# Antibody variants against a DUF1858 domain-containing protein

The target is a DUF1858 domain-containing protein from Eubacteriales.

Target sequence: MKTLRMNQTVYEATEKYPELIHIIAGWGYPQIRNSYLRRLMGSRYTIGEAISQLDLDKSAIIESLKRNGFEIINDPKPKYKN

Starting antibody Fv, with heavy (HC) and light (LC) chains each numbered sequentially: VH: QVQLQESGPGLVKPSETLSLTCTVSGFSVSDFYWHWVRQAPGKGLEWLGVILNEETPGYNTPFTSRLTISVDTSKNQFSLKLSSVTAADTAVYYCARDYDFAFDHWGQGTLVTVSS VL: EIVLTQSPDFQSVTPKEKVTITCRASQSVLALLHWYQQKPDQSPKLLIKHTNELHSGIPSRFSGSGSGTDFTLTINSLEAEDAATYYCQQLSSLPLTFGQGTKLEIK

The predicted pose of the binder on its target:
Amino acid sequence: MKTLRMNQTVYEATEKYPELIHIIAGWGYPQIRNSYLRRLMGSRYTIGEAISQLDLDKSAIIESLKRNGFEIINDPKPKYKN
Amino acid sequence: QVQLQESGPGLVKPSETLSLTCTVSGFSVSDFYWHWVRQAPGKGLEWLGVILNEETPGYNTPFTSRLTISVDTSKNQFSLKLSSVTAADTAVYYCARDYDFAFDHWGQGTLVTVSS
Amino acid sequence: EIVLTQSPDFQSVTPKEKVTITCRASQSVLALLHWYQQKPDQSPKLLIKHTNELHSGIPSRFSGSGSGTDFTLTINSLEAEDAATYYCQQLSSLPLTFGQGTKLEIK
């Protein structure tokens, strides 16, 4: 029911699913609770890029998102498609 | 074209409230994040806080109990109030526009001296 | 709070030479780092945003690089008007913080 794309911006995702703010804060970026920093993150990073920039284990993060009720939709080449 | 101008008293007595206003021309104050930054004489830059419209401001931690930042859209201004000042609050105070998450326009700065 | 440490604090330089200023963060700031120039009795001026994006109107002799904790501002072929104090700024967490500054003077 809830869906996330790895090429979706952090801002788009957290606006659509506000519970992601708490989840992403738990990744080691509690600053995302601040609206200024969340808009900055959203203007600069997709979900996939944020995972990489925070040096997170992508597989573990995807599994955690699935446990929180998200269906993960991967785009193989998001930067080159658009 | 875009101009920011700080205004307010240049001298404030200890324990009183420092009050400054930044007047914005060329753009609506509603369209951007706005910051206050200060610089003690001979020292570096210290960020004080950020505001957008009626949103809750973000404040630098040591100032959370003394600092209020607000916006007045009817006058196209935003303001800073810093209560219970001491000599350590003597500084040049700058307002700055946030565009694309960088401070691309700064006011010319106003020196506020805290002295008996 | 993220501490930004610049190096050097001060440098006396000859025109036309290459100048490098470093900024080291106490923890990763991703690529969320800016550079400002401040001349005496003037407001700061934005030079480089987001690590390596040259701000409009800034001469191409200025460039930035780095990521994570280590960042560099480079001035290729220094000009006399580049004498100023340079500050890095991080935006990865609140409070937003600046480096202590690097003062460049012309020999």

All structures and outcomes here come from computational predictions of the binding interface, not from measurements.

## CDR-H3 and the target's helical surface

What happens when HC D98A replaces an aspartate in CDR-H3 with alanine?

Prediction: Predicted affinity decreases relative to the starting design, which is the baseline until a variant improves on it. HC D98 hydrogen-bonds to target Y36 and packs against it, whereas alanine makes no lasting contact with the target. Elsewhere, LC A31 gains a backbone hydrogen bond to target Y45, but HC Y33 stops packing against target R39, as does LC L94 against target N34. The likely cost is the carboxylate, a good partner for a tyrosine hydroxyl.

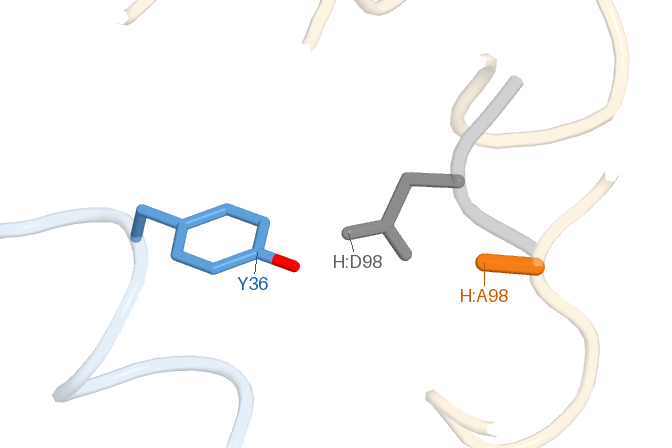
HC D98A beside target Y36, with the old side chain in gray, the new one in orange and the target in blue. Throughout, dashed lines are the polar contacts of just the one model drawn; the text counts only contacts that most of the models share.

How does HC F101N, which trades an aromatic ring in the same loop for a small amide, affect the design?

Prediction: The change is expected to hurt. HC F101 lies across target Y36, R39, L40 and S43, while asparagine reaches only L40. HC H35 gains a hydrogen bond to target Y36 and LC L94 now rests against that tyrosine, but LC L32 loses its contact with target L40. A short polar group probably cannot cover this stretch of helix as the broad ring does.

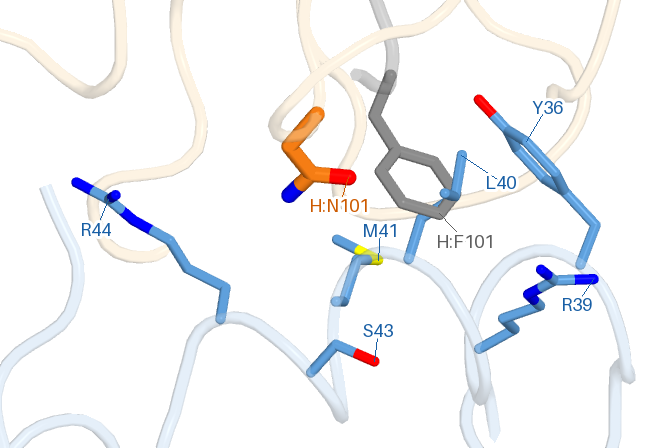
HC F101N among target Y36, R39, L40 and S43.

What about the longer amide of HC F101Q?

Prediction: This variant is a poorer predicted binder than the baseline. It yields no reliable model of the complex, so the glutamine's contacts are unknown. Giving up the ring that covers target Y36, R39, L40 and S43 is a plausible cause.

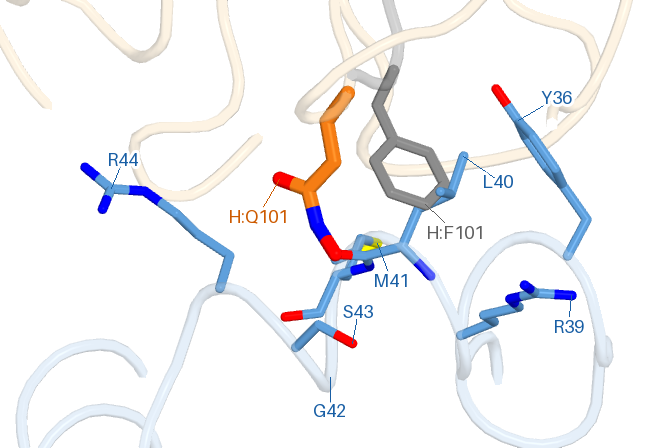
HC F101Q with target Y36 and the stretch from R39 to R44.

## The light-chain loops

In CDR-L2, what follows from exchanging histidine for glutamine with LC H50Q?

Prediction: The result is a predicted loss. LC H50 packs against target R44, and glutamine hydrogen-bonds to that arginine instead. Meanwhile the salt bridge from LC E53 to target R44 disappears, although HC Y33 gains a hydrogen bond to the backbone of target S35. The new bonds seem to be worth less than holding the arginine with both a ring and an opposite charge.

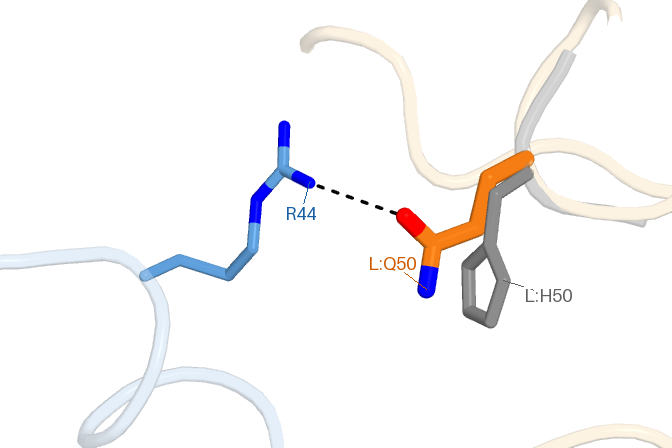
LC H50Q at target R44, with the old binder superimposed on the new pose.

How does the design respond when LC S92D puts an acidic side chain in CDR-L3?

Prediction: Its predicted affinity decreases. In the baseline, LC S92 makes a backbone hydrogen bond to target Y29. The aspartate variant cannot be placed on the target with confidence, so no new contacts explain the result. One possibility is that the charged group sheds water without finding a suitable partner.

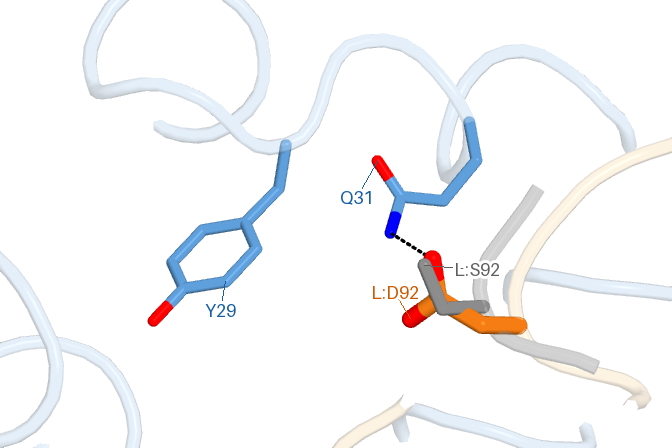
LC S92D near target Y29 and Q31.

One position earlier, what is the effect of LC L91Y?

Prediction: It brings a large predicted loss. LC L91 only grazes target Y36, L37 and L40, and with tyrosine the bound arrangement becomes uncertain. Light contact need not mean spare room: a larger, rigid side chain may crowd the helix or disturb the antibody's own loops.

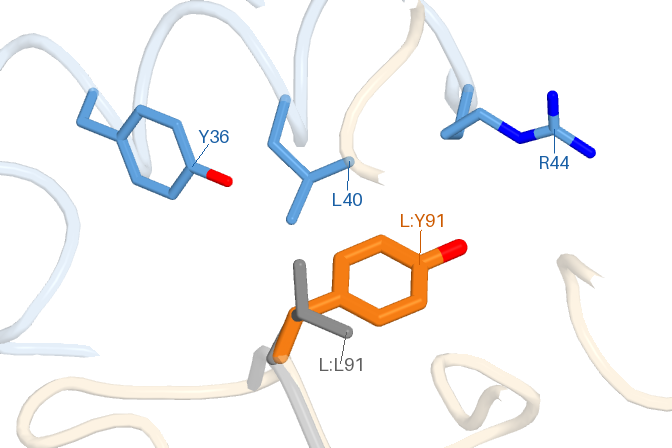
LC L91Y overlaid on the baseline pose, with target Y36, L40 and R44.

How does LC L91F, a ring without the hydroxyl, compare with the baseline?

Prediction: It is a far poorer predicted binder. Leucine's glancing contacts with target Y36, L37 and L40 again give way to a complex too uncertain to interpret. Since both aromatic residues fare badly, the ring's size or shape is a likelier cause than the hydroxyl.

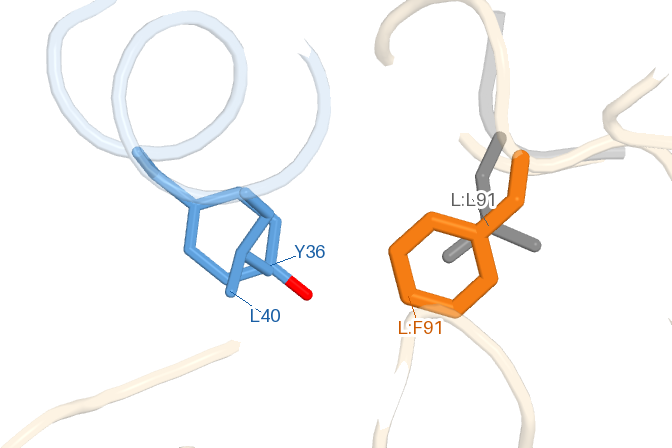
LC L91F next to target Y36 and L40.

What does shortening a CDR-L1 side chain with LC L30V do?

Prediction: It is expected to hurt. LC L30 sits against target Y45 and Q53. Valine keeps Q53 but exchanges Y45 for target Y29 and L54, and HC H35 gains a hydrogen bond to target Y36. These contacts do not clearly explain the loss, though leucine's longer reach may suit the surface better.

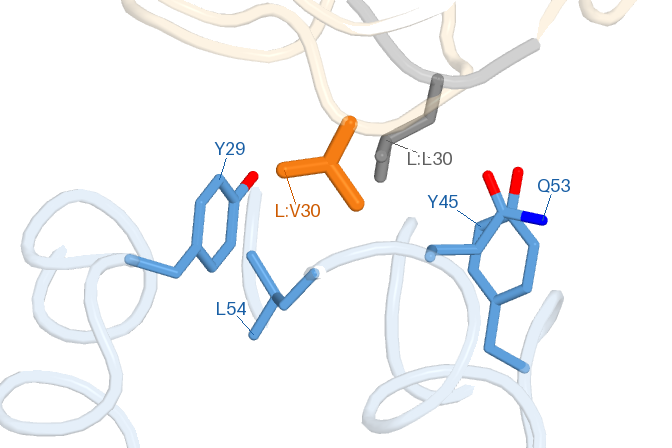
LC L30V with target Y29, Y45, Q53 and L54.

## Around target Y36 and L40

Back in CDR-H3, how does HC F101L fare, with an aliphatic side chain in place of the aromatic one?

Prediction: Predicted affinity decreases. Phenylalanine spans target Y36, R39, L40 and S43, while the leucine variant gives no trustworthy structure to compare. With asparagine, glutamine and leucine all falling short, the position appears to need a large, flat surface as well as hydrophobicity.

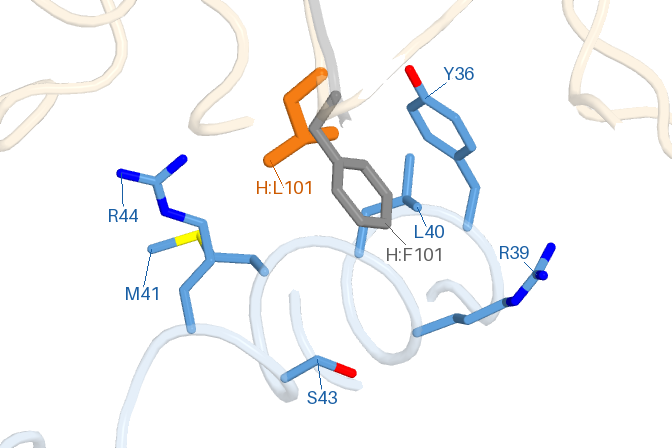
HC F101L facing target Y36, R39, L40 and S43.

What does the same substitution do two residues along, as HC F103L?

Prediction: Predicted affinity is essentially unchanged, and the baseline keeps phenylalanine. HC F103 only brushes target Y36, and leucine has no persistent target contact. Unlike HC F101, this ring seems to have little interface packing to lose.

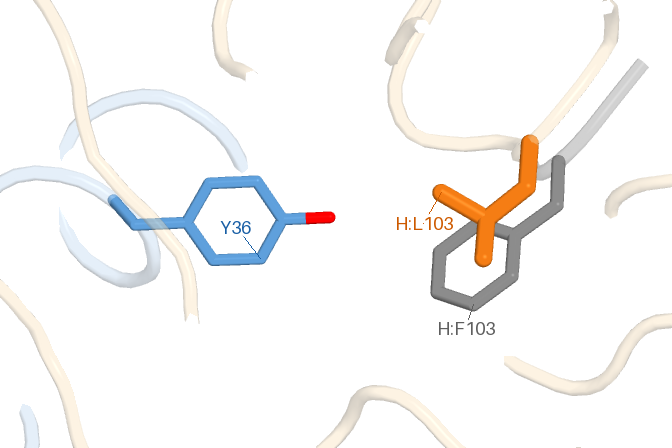
HC F103L and target Y36.

What comes of the reverse exchange, leucine to phenylalanine, with LC L32F in CDR-L1?

Prediction: This is a predicted gain, and LC L32F enters the baseline. Leucine contacts only target L40, whereas phenylalanine keeps that contact and extends to target R44 and Y45. The added packing probably accounts for the gain, since a ring can lie well against leucine, arginine and tyrosine side chains.

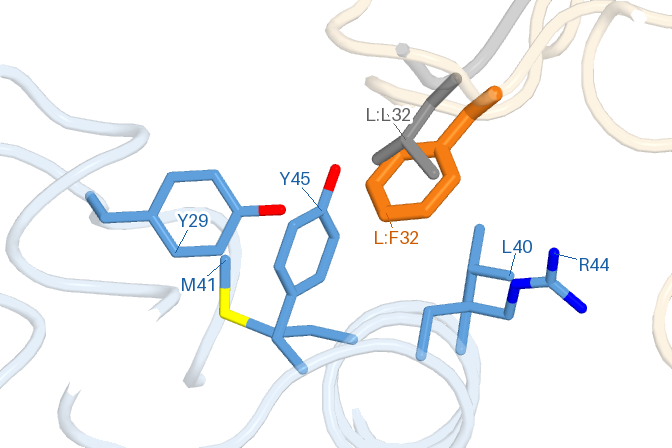
LC L32F among target L40, M41, R44 and Y45.

With LC F32 in place, how does HC D98Y affect the design?

Prediction: Predicted affinity decreases sharply. The aspartate that hydrogen-bonds and packs with target Y36 is gone, and the variant has no dependable bound model. Both alanine and tyrosine remove the carboxylate; tyrosine may also force a bulky ring into space that target Y36 needs.

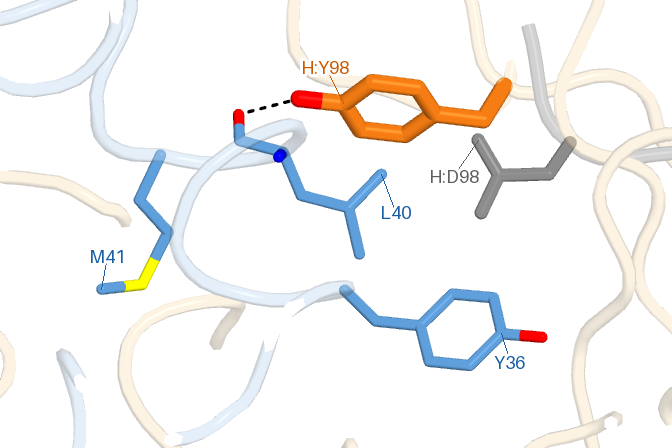
HC D98Y with target Y36, L40 and M41.

## CDR-H2 and the other loops flanking the helix

What happens when HC G58D gives a CDR-H2 glycine an acidic side chain?

Prediction: The variant is a better predicted binder, so HC G58D joins LC L32F in the baseline. Glycine makes no consistent target contact, while aspartate hydrogen-bonds to N34 in a target loop. LC F32 also picks up packing with target M41. A carboxylate readily accepts a hydrogen bond from an asparagine amide, and this link likely contributes to the gain.

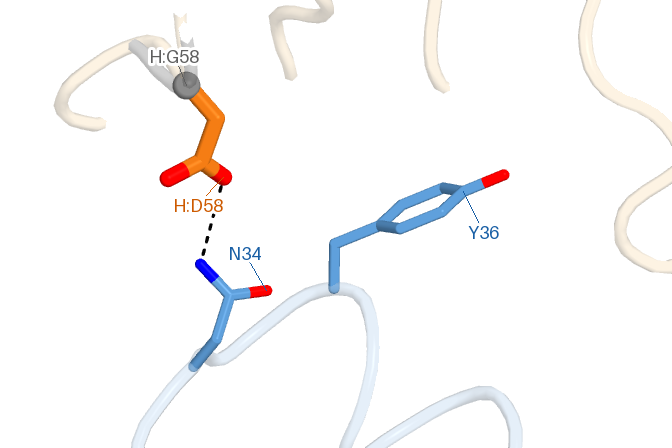
HC G58D near target N34 and Y36.

How does LC F32K, placing a lysine in CDR-L1, compare with this baseline?

Prediction: It gives a predicted loss, and phenylalanine stays. In the current baseline's model, LC F32 packs with target L40, M41 and Y45. Lysine touches target L40 and R44, bringing its positive charge close to the arginine's. Repulsion and reduced nonpolar packing probably outweigh a new hydrogen bond between LC S93 and target Q31.

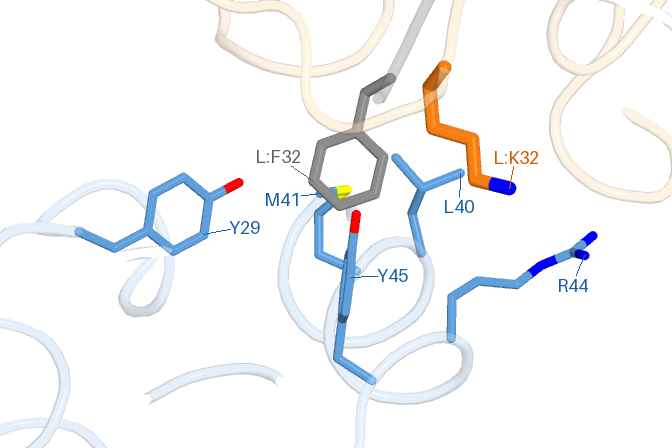
LC F32K beside target L40, M41, R44 and Y45.

What is the effect of HC D58T, which swaps the carboxylate for a neutral, hydroxyl-bearing side chain?

Prediction: The change is expected to hurt, so the baseline retains aspartate. The hydrogen bond from HC D58 to target N34 dwindles to a faint contact. Threonine can form hydrogen bonds, but its hydroxyl lies closer to the backbone and may not reach. Glycine also lacks this bond, which supports the idea that it matters.

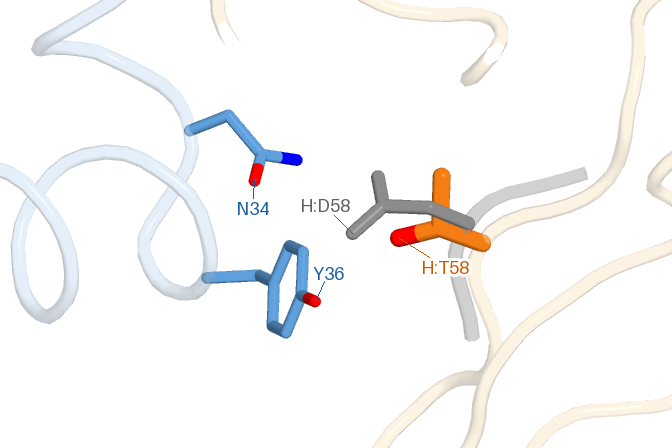
HC D58T alongside target N34 and Y36.

In CDR-L3, what follows from replacing serine with asparagine in LC S92N?

Prediction: Predicted affinity increases, and LC S92N is carried forward. In this baseline, LC S92 only skims target Y29, Q31 and L37. Asparagine packs against target Y29, hydrogen-bonds to it, and makes a backbone hydrogen bond with target Q31. The loss with similarly sized aspartate suggests a preference for a neutral amide that can both donate and accept hydrogen bonds, although that variant comes from an earlier baseline.

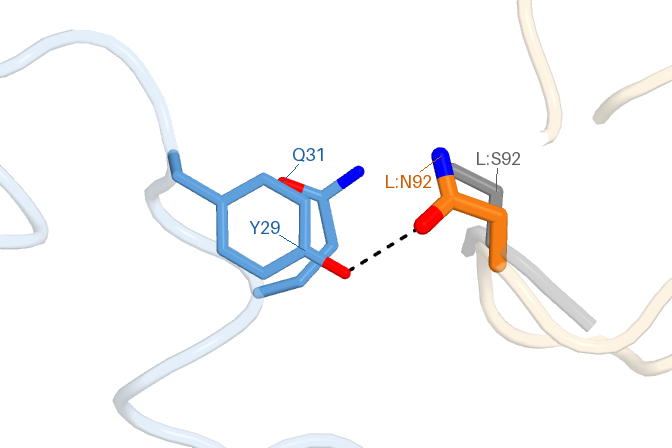
LC S92N with target Y29 and Q31.

In CDR-H1, how does the design respond to HC F32H?

Prediction: The change is about neutral for predicted affinity and is not kept. Neither phenylalanine nor histidine at HC position 32 stays in contact with the target, which probably explains why a more polar ring makes so little difference.

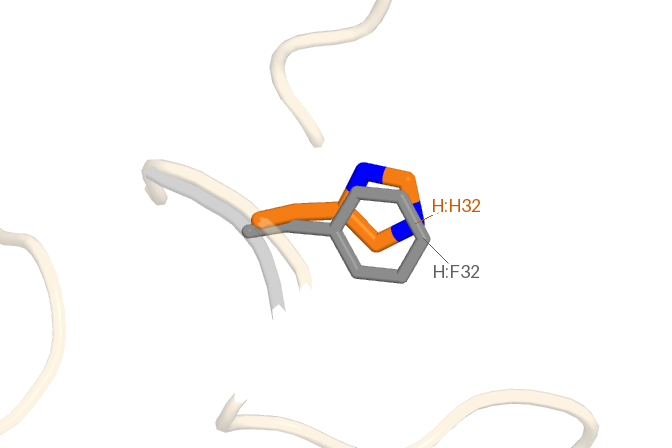
HC F32H, with no target residue near enough to be drawn.

## The interface as a whole

The best design combines LC L32F, HC G58D and LC S92N. It is a far better predicted binder than the starting design, and its interface is modelled with confidence.

Final sequence: VH: QVQLQESGPGLVKPSETLSLTCTVSGFSVSDFYWHWVRQAPGKGLEWLGVILNEETPDYNTPFTSRLTISVDTSKNQFSLKLSSVTAADTAVYYCARDYDFAFDHWGQGTLVTVSS VL: EIVLTQSPDFQSVTPKEKVTITCRASQSVLAFLHWYQQKPDQSPKLLIKHTNELHSGIPSRFSGSGSGTDFTLTINSLEAEDAATYYCQQLNSLPLTFGQGTKLEIK

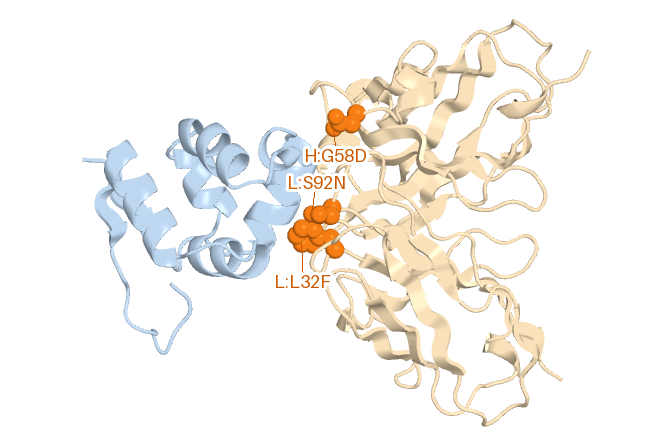
The whole final complex, with the target in pale blue, the binder in pale orange and the side chains that differ from the start as orange spheres.

The modelled interface centers on target Y36, which is surrounded by HC Y33, H35, V50, D98 and F101 and by LC L91 and L96. Here the predictions favor a compact hydrogen-bond acceptor, aspartate, at HC 98. They also favor aromatic rings along the helix: HC F101 over target Y36, R39 and L40, and LC F32 over target L40, M41, R44 and the adjoining Y45.

The target's arginines pair with acids and rings. Target R39 forms a salt bridge with HC E55 and lies against HC Y33, while target R44 forms salt bridges with HC D100 and LC E53 and lies against LC H50. Of these binder residues, only LC H50 is probed by a variant, so the roles of the others rest on the structures alone.

At the target's loops, the predictions favor polar side chains that reach a partner: aspartate at HC 58 for target N34, and asparagine at LC 92 for target Y29 and Q31. Nearby, leucine is preferred to valine at LC 30. HC 32 and HC 103 tolerate the changes tried.

Above all, the predictions argue against aromatic bulk at LC 91 and HC 98. They also disfavor removing the carboxylate at HC 58 or HC 98, removing the ring at HC 101 or LC 50, placing an acid at LC 92, and putting a positive charge at LC 32 beside target R44.